# Changes to a nanobody against a DUF6129 protein

The target was a DUF6129 domain-containing protein from Gammaproteobacteria.

Target sequence: MALQPGQLDLIAAAVDDPAAPDLAARLRAQFPGLSFTVCADDDIIGGRPALERERFNLYLVDGSSHCMSLTRDADVACGVVVAEVTTEE

Starting nanobody, numbered sequentially rather than by an antibody scheme: EVQLVESGGGLVRAGGSLRLSCAASLRTPGPFTFSMGWFRQDPGKEREFVAAILWSIGLISYPDSVKGRFTISKDNARNAVYLQMNNLKPEDTAVYYCAVHIRYPATGPSSMYWGQGTQVTVSS

Folding the sequences together gives this model.
């Protein structure tokens, strides 16, 4: 259930293209046991990323109610949201 | 094109509970994304984030100050959100605003819409 040490960095390396249409399926295959959801970073209100990259941020979600509540605590995290960052300028 | 109807505020003693409701009428000519939630404001202070839910994926967020005491939920059929506030403290006293953050078109700019606010007063 919990993320292992260093696993978030491995997930970040595996993202490659946050806009890829098969991203969530690919990550689920690579990291079984974790949920993966993709959205736009601009749609997230009130959260702080667990990990930031140029084209995406990663957020953790805990196991309450289907792994969809934001957390910063890796010990309770059961999934990751990959939030695409678009630079419009 | 966005209308918000909120209710449920009032006076309660410390340790008590209240439930806030907000229904949204969201009408756009094409596809959009949105989040709904709650903010609060004391006189003379900045508006503070309380809870939000990203509608399409059900992603929920709370600040540490309310996590574990407040619960946001949604009703897809009514485009409504509810805020269950338990174990209320005097510092929770504020005007609570329902908010909708909408991106229309789905790849376009975002806007934030606000309700009129409902007073929550927690007496010691």
């Amino acid at each position: 259930m919990a993320l292992q040490p260093g696993q978030l960095d491995l997930i970040a390396a595996a993202v490659d293209d946050p806009a890829a249409p098969d991203l969530a399926a690919r990550l689920r295959a690579q990291f079984p046991g974790l949920s993966f959801t993709v959205c736009a970073d601009d749609d997230i209100i009130g959260g702080r990323p667990a990990l930031e990259r140029e084209r995406f941020n990663l957020y953790l979600v805990d196991g309450s109610s289907h792994c969809m509540s934001l957390t910063r605590d890796a010990d309770v995290a059961c999934g990751v949201v990959v939030a695409e960052v678009t630079t419009e300028e | 094109e966005v209308q918000l109807v909120e209710s449920g505020g009032g006076l309660v003693r410390a340790g008590g509970s209240l439930r806030l409701s907000c229904a949204a009428s969201l009408r756009t000519p094409g596809p959009f994304t949105f989040s709904m939630g709650w903010f609060r404001q004391d006189p003379g202070k900045e508006r503070e984030f309380v809870a939000a839910i990203l509608w399409s994926i059900g992603l929920i967020s709370y600040p540490d100050s309310v996590k574990g005491r407040f619960t946001i939920s949604k009703d897809n059929a009514r485009n409504a959100v509810y805020l269950q506030m338990n174990n209320l403290k005097p510092e929770d006293t504020a005007v609570y605003y329902c908010a909708v953050h909408i991106r229309y078109p789905a790849t376009g700019p975002s806007s934030m819409y606000w309700g009129q606010g409902t007073q929550v007063t927690v007496s010691s």

All structures and binding effects here were predicted by a model, and experiments might show something different.

## CDR2 and the target's acidic helix

The first candidate changed isoleucine 57 to leucine and glycine 58 to glutamine in CDR2, and arginine 103 to leucine in CDR3. Ile57 had rested on target Thr37, Cys39 and Met68, Gly58 had grazed Met68, and Arg103 had formed a salt bridge with target Asp43. Predicted binding was greatly reduced. No reliable pose emerged, so the lost charge pair was only one possible cause.

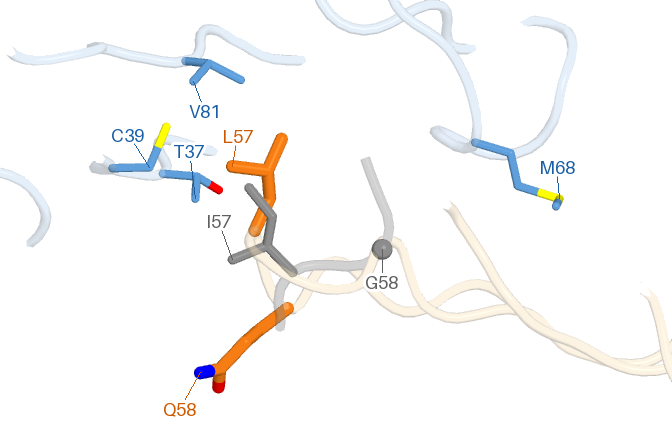
Isoleucine 57 to leucine and glycine 58 to glutamine, with old side chains gray, new ones orange, and target Thr37, Cys39, Met68 and Val81 blue. Only one of the repeated predictions is pictured each time, with dashes for its possible hydrogen bonds; the text counts only contacts that most of the models share.

With the starting design still the template, the next candidate paired isoleucine 57 to leucine with leucine 54 to arginine. Leu54, also in CDR2, had lain against target Cys39 and Asp43. The calculation strongly disfavored the pair and gave no dependable complex. Adding a positive charge near an aspartate was evidently not enough.

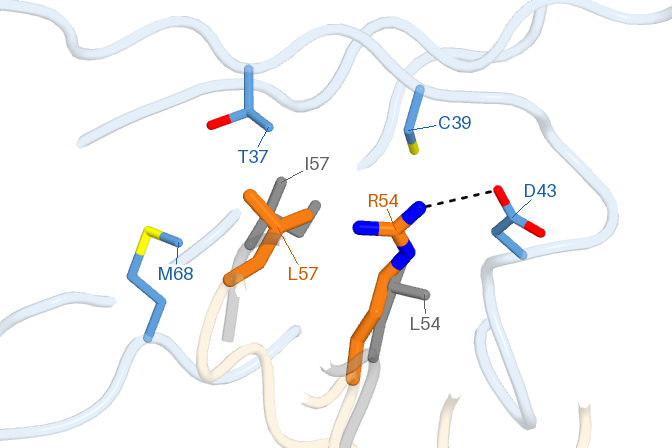
Isoleucine 57 to leucine and leucine 54 to arginine, with target Thr37, Cys39, Asp43 and Met68.

Alanine 52 to valine, leucine 54 to isoleucine and arginine 103 to leucine came together. Ala52 in CDR2 had touched target Ile45, and the other two had met target Asp43. This candidate came out far behind in the prediction, its placement uncertain. Branching near the backbone may have crowded CDR2, and leucine could not supply a salt bridge.

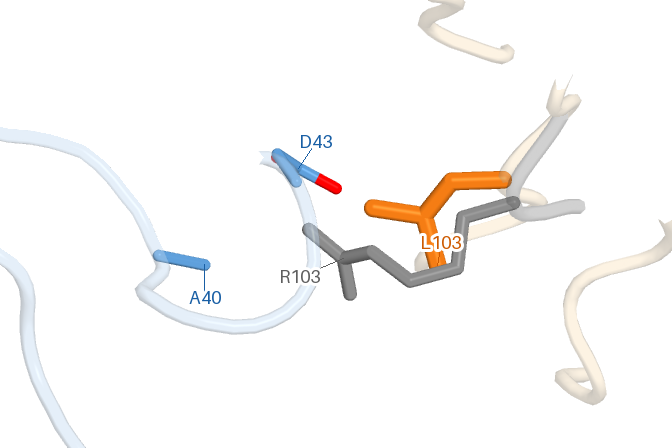
Arginine 103 to leucine, laid onto the earlier design's pose, with target Ala40 and Asp43.

## The CDR2 backbone and the surrounding loops

Another candidate changed isoleucine 60 to methionine and serine 110 to lysine. Ile60 in CDR2 had made backbone-to-backbone hydrogen bonds with target Met68 and Leu70, while Ser110 in CDR3 had no lasting contact. Predicted binding was essentially unchanged, and the template stayed. Met60 kept the backbone bonds. Lys110 formed salt bridges with target Asp42 and Asp43, but Arg103 lost its bridge to Asp43, suggesting a trade with little net gain.

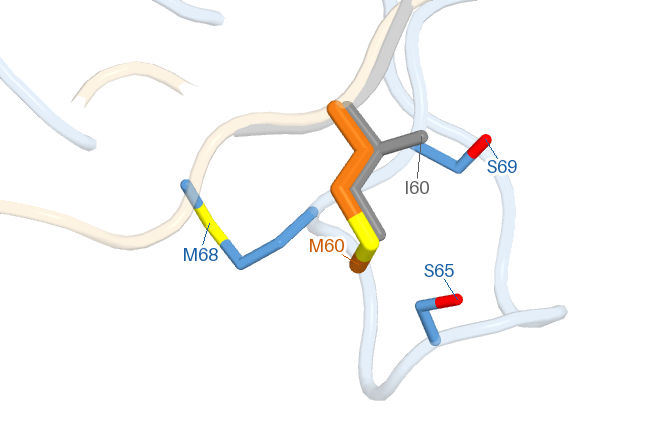
Isoleucine 60 to methionine, with target Ser65, Met68 and Ser69.

Phenylalanine 34 to leucine in CDR1 and serine 111 to valine in CDR3 accompanied isoleucine 60 to threonine. Only Ile60, through its backbone, had steadily engaged the target. The candidate was predicted to bind far worse, and no trustworthy pose showed why. Residues without target contacts can still shape a loop, as Phe34 may have done.

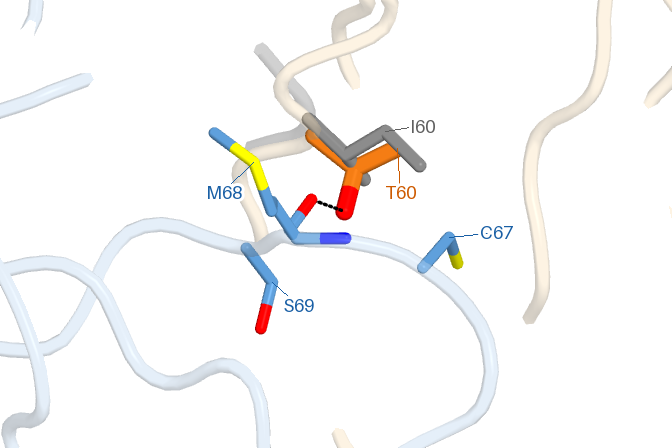
Isoleucine 60 to threonine, with target Cys67, Met68 and Ser69.

Isoleucine 60 to threonine returned with alanine 106 to aspartate and methionine 112 to glutamate, both in CDR3. Ala106 had no regular partner, and Met112 had brushed target Ile45. Predicted binding was reduced. Thr60 kept the backbone pairing and added hydrogen bonds to target Ser69 and the Met68 backbone, while neither new acid made steady contact. Negative charge may have suited the acidic site poorly, though threonine could not be excluded as a cause.

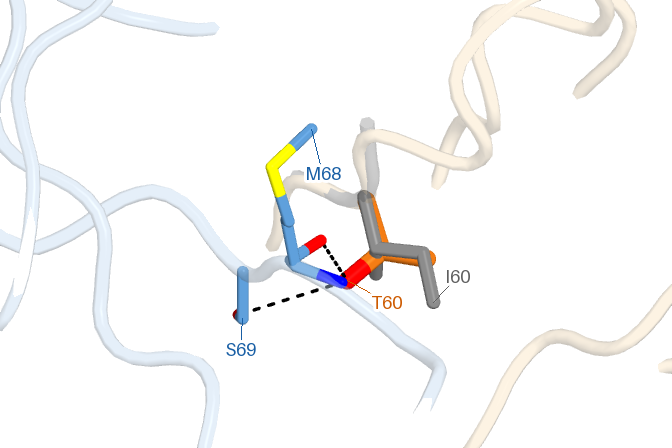
Isoleucine 60 to threonine, beside target Met68 and Ser69.

Leucine 54 to lysine and leucine 59 to phenylalanine were tried next. Leu54 had covered target Cys39 and Asp43, and Leu59 in CDR2 had nestled among target Ile44, Met68 and Leu70. The pair was predicted to be very damaging. Without a credible pose, burial of a charge and crowding by the ring remained conjectures.

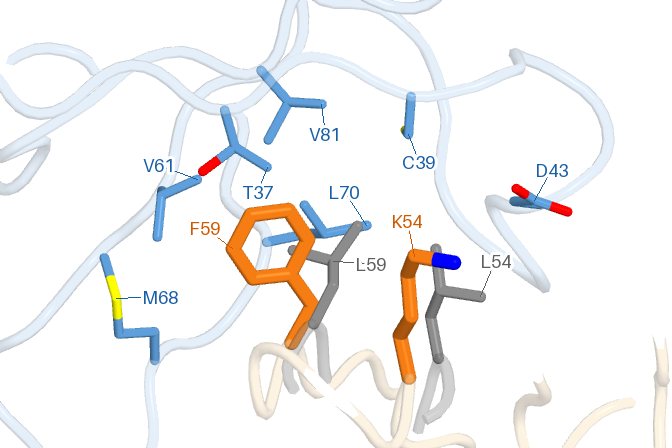
Leucine 59 to phenylalanine and leucine 54 to lysine, with target residues including Cys39, Asp43, Met68 and Leu70.

A further candidate combined tryptophan 55 to methionine with isoleucine 60 to methionine and serine 110 to lysine. Trp55 in CDR2, like Ser110, had lacked steady contact, whereas Ile60 had paired with the target backbone. The candidate came out ahead in the prediction and became the template, carrying all three changes forward.

Met60 now leaned on target Met68, Lys110 bridged target Asp42 and Asp43, and binder His101 hydrogen-bonded to the Asp42 backbone. Binder Arg103 shifted from Asp43 to Asp42, and Ile57 left target Thr37 and Cys39. Since the other two changes had been neutral together, the comparison pointed to Met55 in this background. It made no steady contact either, so it may have acted through loop shape.

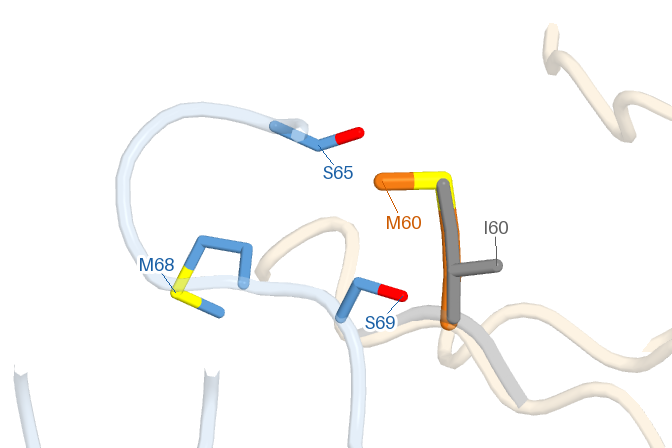
Isoleucine 60 to methionine, alongside target Ser65, Met68 and Ser69.

## Around target Ile45 and Leu70

Alanine 52 to threonine, leucine 59 to glycine and serine 61 to glycine all fell in CDR2. Ala52 had touched target Ile45, and Leu59 had met target Ile44, Met68, Leu70 and Val81. Ser61 had hydrogen-bonded to the Ile45 backbone and touched Leu70. The calculation heavily disfavored this candidate and could not place it reliably. The glycines probably removed packing and loosened the chain.

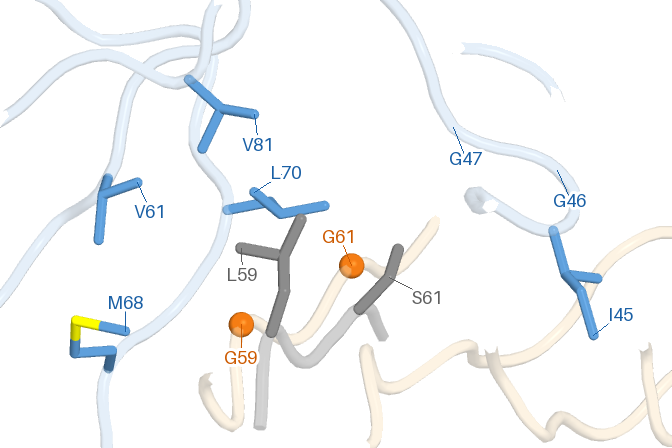
Leucine 59 to glycine and serine 61 to glycine, with target residues including Ile45, Met68, Leu70 and Val81.

The next candidate changed alanine 52 to leucine, arginine 103 to lysine and lysine 110 to leucine. Ala52 had faced target Ile45, Arg103 had bridged target Asp42, and Lys110 had bridged both Asp42 and Asp43. It was predicted to bind much worse. Lys103 reached both aspartates and both new leucines touched Ile45, but binder Ser35 and Phe39 lost Ile45, and Ser35 lost its bond to the Asp43 backbone. The added bulk may have displaced Ile45 from its seat.

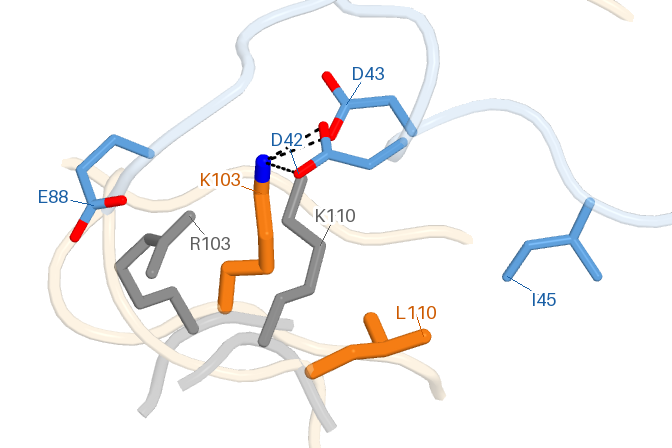
Arginine 103 to lysine and lysine 110 to leucine, with target Asp42, Asp43, Ile45 and Glu88.

Serine 35 to isoleucine was paired with lysine 110 to glutamine. Ser35 in CDR1 had hydrogen-bonded to the backbone of target Asp43 and touched Ile45, while Lys110 had engaged the target's aspartates. Predicted binding was sharply reduced, with no convincing pose. Isoleucine lacks a hydroxyl and glutamine a charge, and either loss could have mattered.

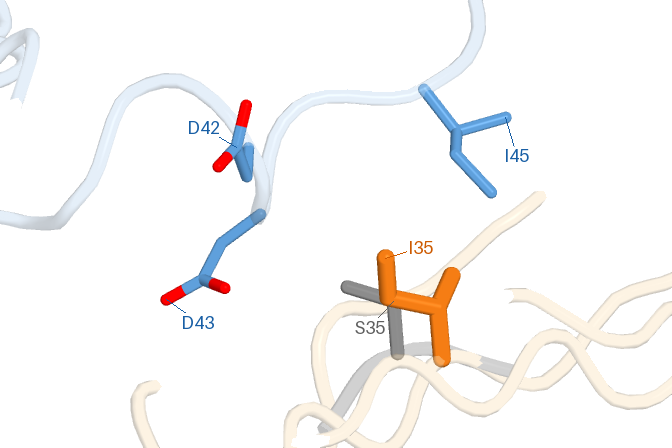
Serine 35 to isoleucine, with target Asp42, Asp43 and Ile45.

Serine 35 to asparagine came with glycine 58 to glutamine and leucine 59 to valine. Ser35 had met target Asp43 and Ile45, Gly58 had skimmed target Met68, and Leu59 had filled the adjoining hydrophobic patch. This candidate fell far behind in the prediction. Asn35 and Gln58 preserved the old contacts, but Val59 lost target Ile44 and Val81 while gaining Ser69, and binder Leu54 and Ile57 shifted partners. Valine was plausibly too short for the patch.

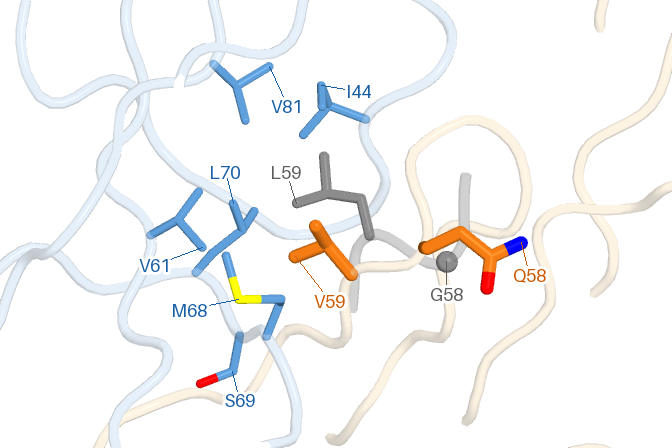
Leucine 59 to valine and glycine 58 to glutamine, with target residues including Ile44, Met68, Ser69 and Val81.

Glycine 58 to glutamate, leucine 59 to alanine and methionine 60 to isoleucine altered a stretch that had run along target Met68 and Leu70. The combination was predicted to be highly damaging and yielded no dependable pose. Alanine probably left the hydrophobic patch underfilled, although its effect was not isolated.

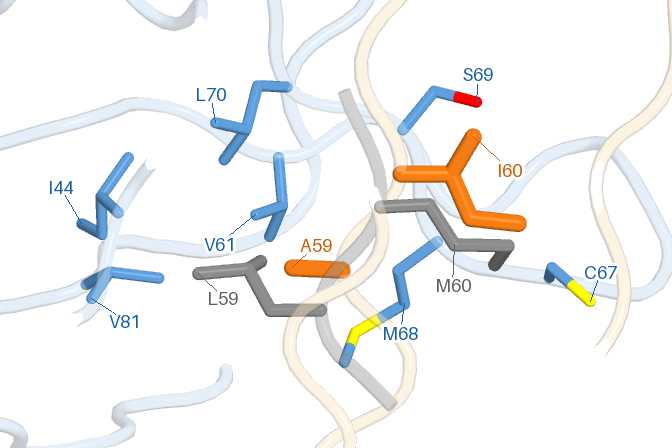
Methionine 60 to isoleucine and leucine 59 to alanine, with target residues including Ile44, Met68, Leu70 and Val81.

## CDR1, CDR3 and the CDR2 face

Proline 31 to glutamate in CDR1 and proline 109 to lysine in CDR3 replaced residues without steady target contacts. The calculation favored this candidate, and it became the template. Neither new residue engaged the target steadily. Binder Arg103 moved its salt bridge back to target Asp43 while resting on Asp42, Lys110 lost Asp43, and His101 lost its bond to the Asp42 backbone. These exchanges did not clearly explain the gain; removing rigid prolines may have let the loops settle differently.

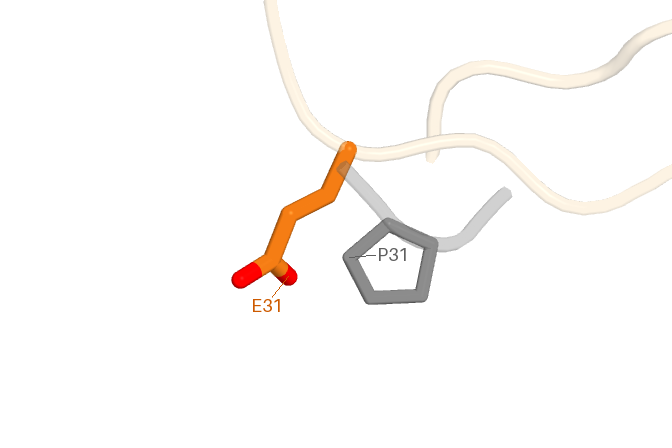
Proline 31 to glutamate, with the old binder laid onto the new pose and no target residue near enough to draw.

Leucine 54 to histidine, leucine 59 to phenylalanine and serine 61 to asparagine followed. Leu54 had touched target Cys39 and Asp43, Leu59 the hydrophobic patch, and Ser61 target Leu70 and the Gly46 backbone. The candidate was predicted to bind worse. His54 and Asn61 added hydrogen bonds, but His54 left Cys39, and Phe59 traded target Ile44 and Leu70 for Thr37 and Val61. Binder Lys67 also lost its links to target Asp62 and Leu70. The new bonds apparently did not repay the disturbed fit.

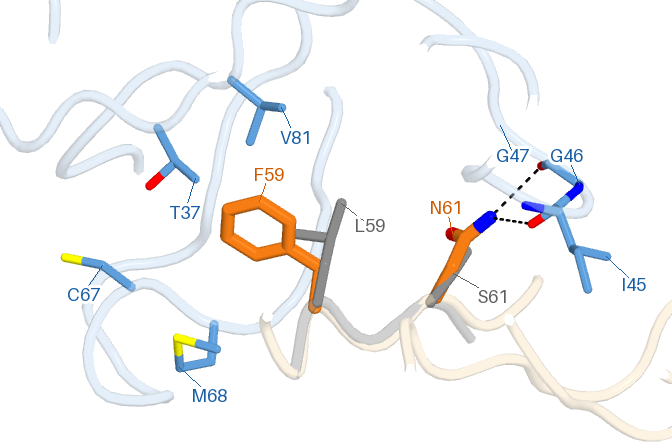
Leucine 59 to phenylalanine and serine 61 to asparagine, with target residues including Thr37, Ile45, Gly46 and Met68.

Threonine 33 to serine in CDR1 joined isoleucine 57 to tyrosine and, in CDR3, threonine 107 to asparagine. Thr33 had hydrogen-bonded to target Asp43, Ile57 in this template had touched target Cys39 and Met68, and Thr107 had no stable partner. The calculation disfavored the candidate. Ser33 kept the bond and Asn107 stayed unengaged. Tyr57 reached target Thr37 and hydrogen-bonded to the Val38 backbone but gave up Met68, perhaps a poor exchange.

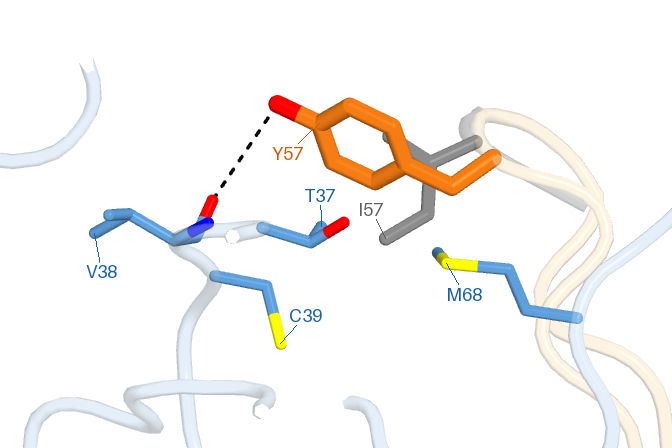
Isoleucine 57 to tyrosine, with target Thr37, Val38, Cys39 and Met68.

## The whole interface

The best design carried Glu31, Met55, Met60, Lys109 and Lys110. It was predicted to bind far better than the start, with a confidently modelled interface.

Final sequence: EVQLVESGGGLVRAGGSLRLSCAASLRTPGEFTFSMGWFRQDPGKEREFVAAILMSIGLMSYPDSVKGRFTISKDNARNAVYLQMNNLKPEDTAVYYCAVHIRYPATGKKSMYWGQGTQVTVSS

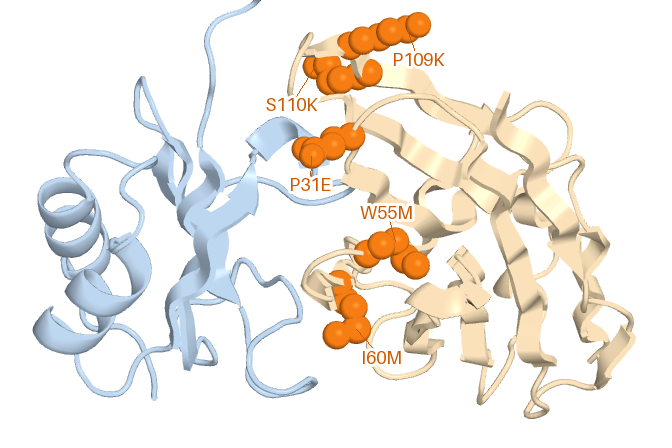
The final complex, with the target pale blue, the binder pale orange and side chains that differ from the start as orange spheres.

The predictions favored a closely fitted hydrophobic CDR2: Leu59 against target Ile44, Met68, Leu70 and Val81, Leu54 on target Cys39, and Ile57 on Cys39 and Met68. Binder Met60 paired with the target backbone, supported by hydrogen bonds from Ser61 and framework Lys67, which also bridged target Asp62. Target Ile45 was best seated by small binder residues, Ser35 and Ala52, beside Phe49 and His101. Target Asp42 and Asp43 suited the binder's positive Arg103 and Lys110, along with a hydroxyl at position 33.

The predictions disfavored candidates that resized Leu59, replaced Leu54 or Ile57, enlarged Ser35, Ala52 or Gly58, or removed a positive charge facing the aspartates, though each of these changes came with others. Extra hydrogen bonds were no guarantee of improvement. Both predicted gains preserved the central side chains and included changes to loop residues outside the contact surface.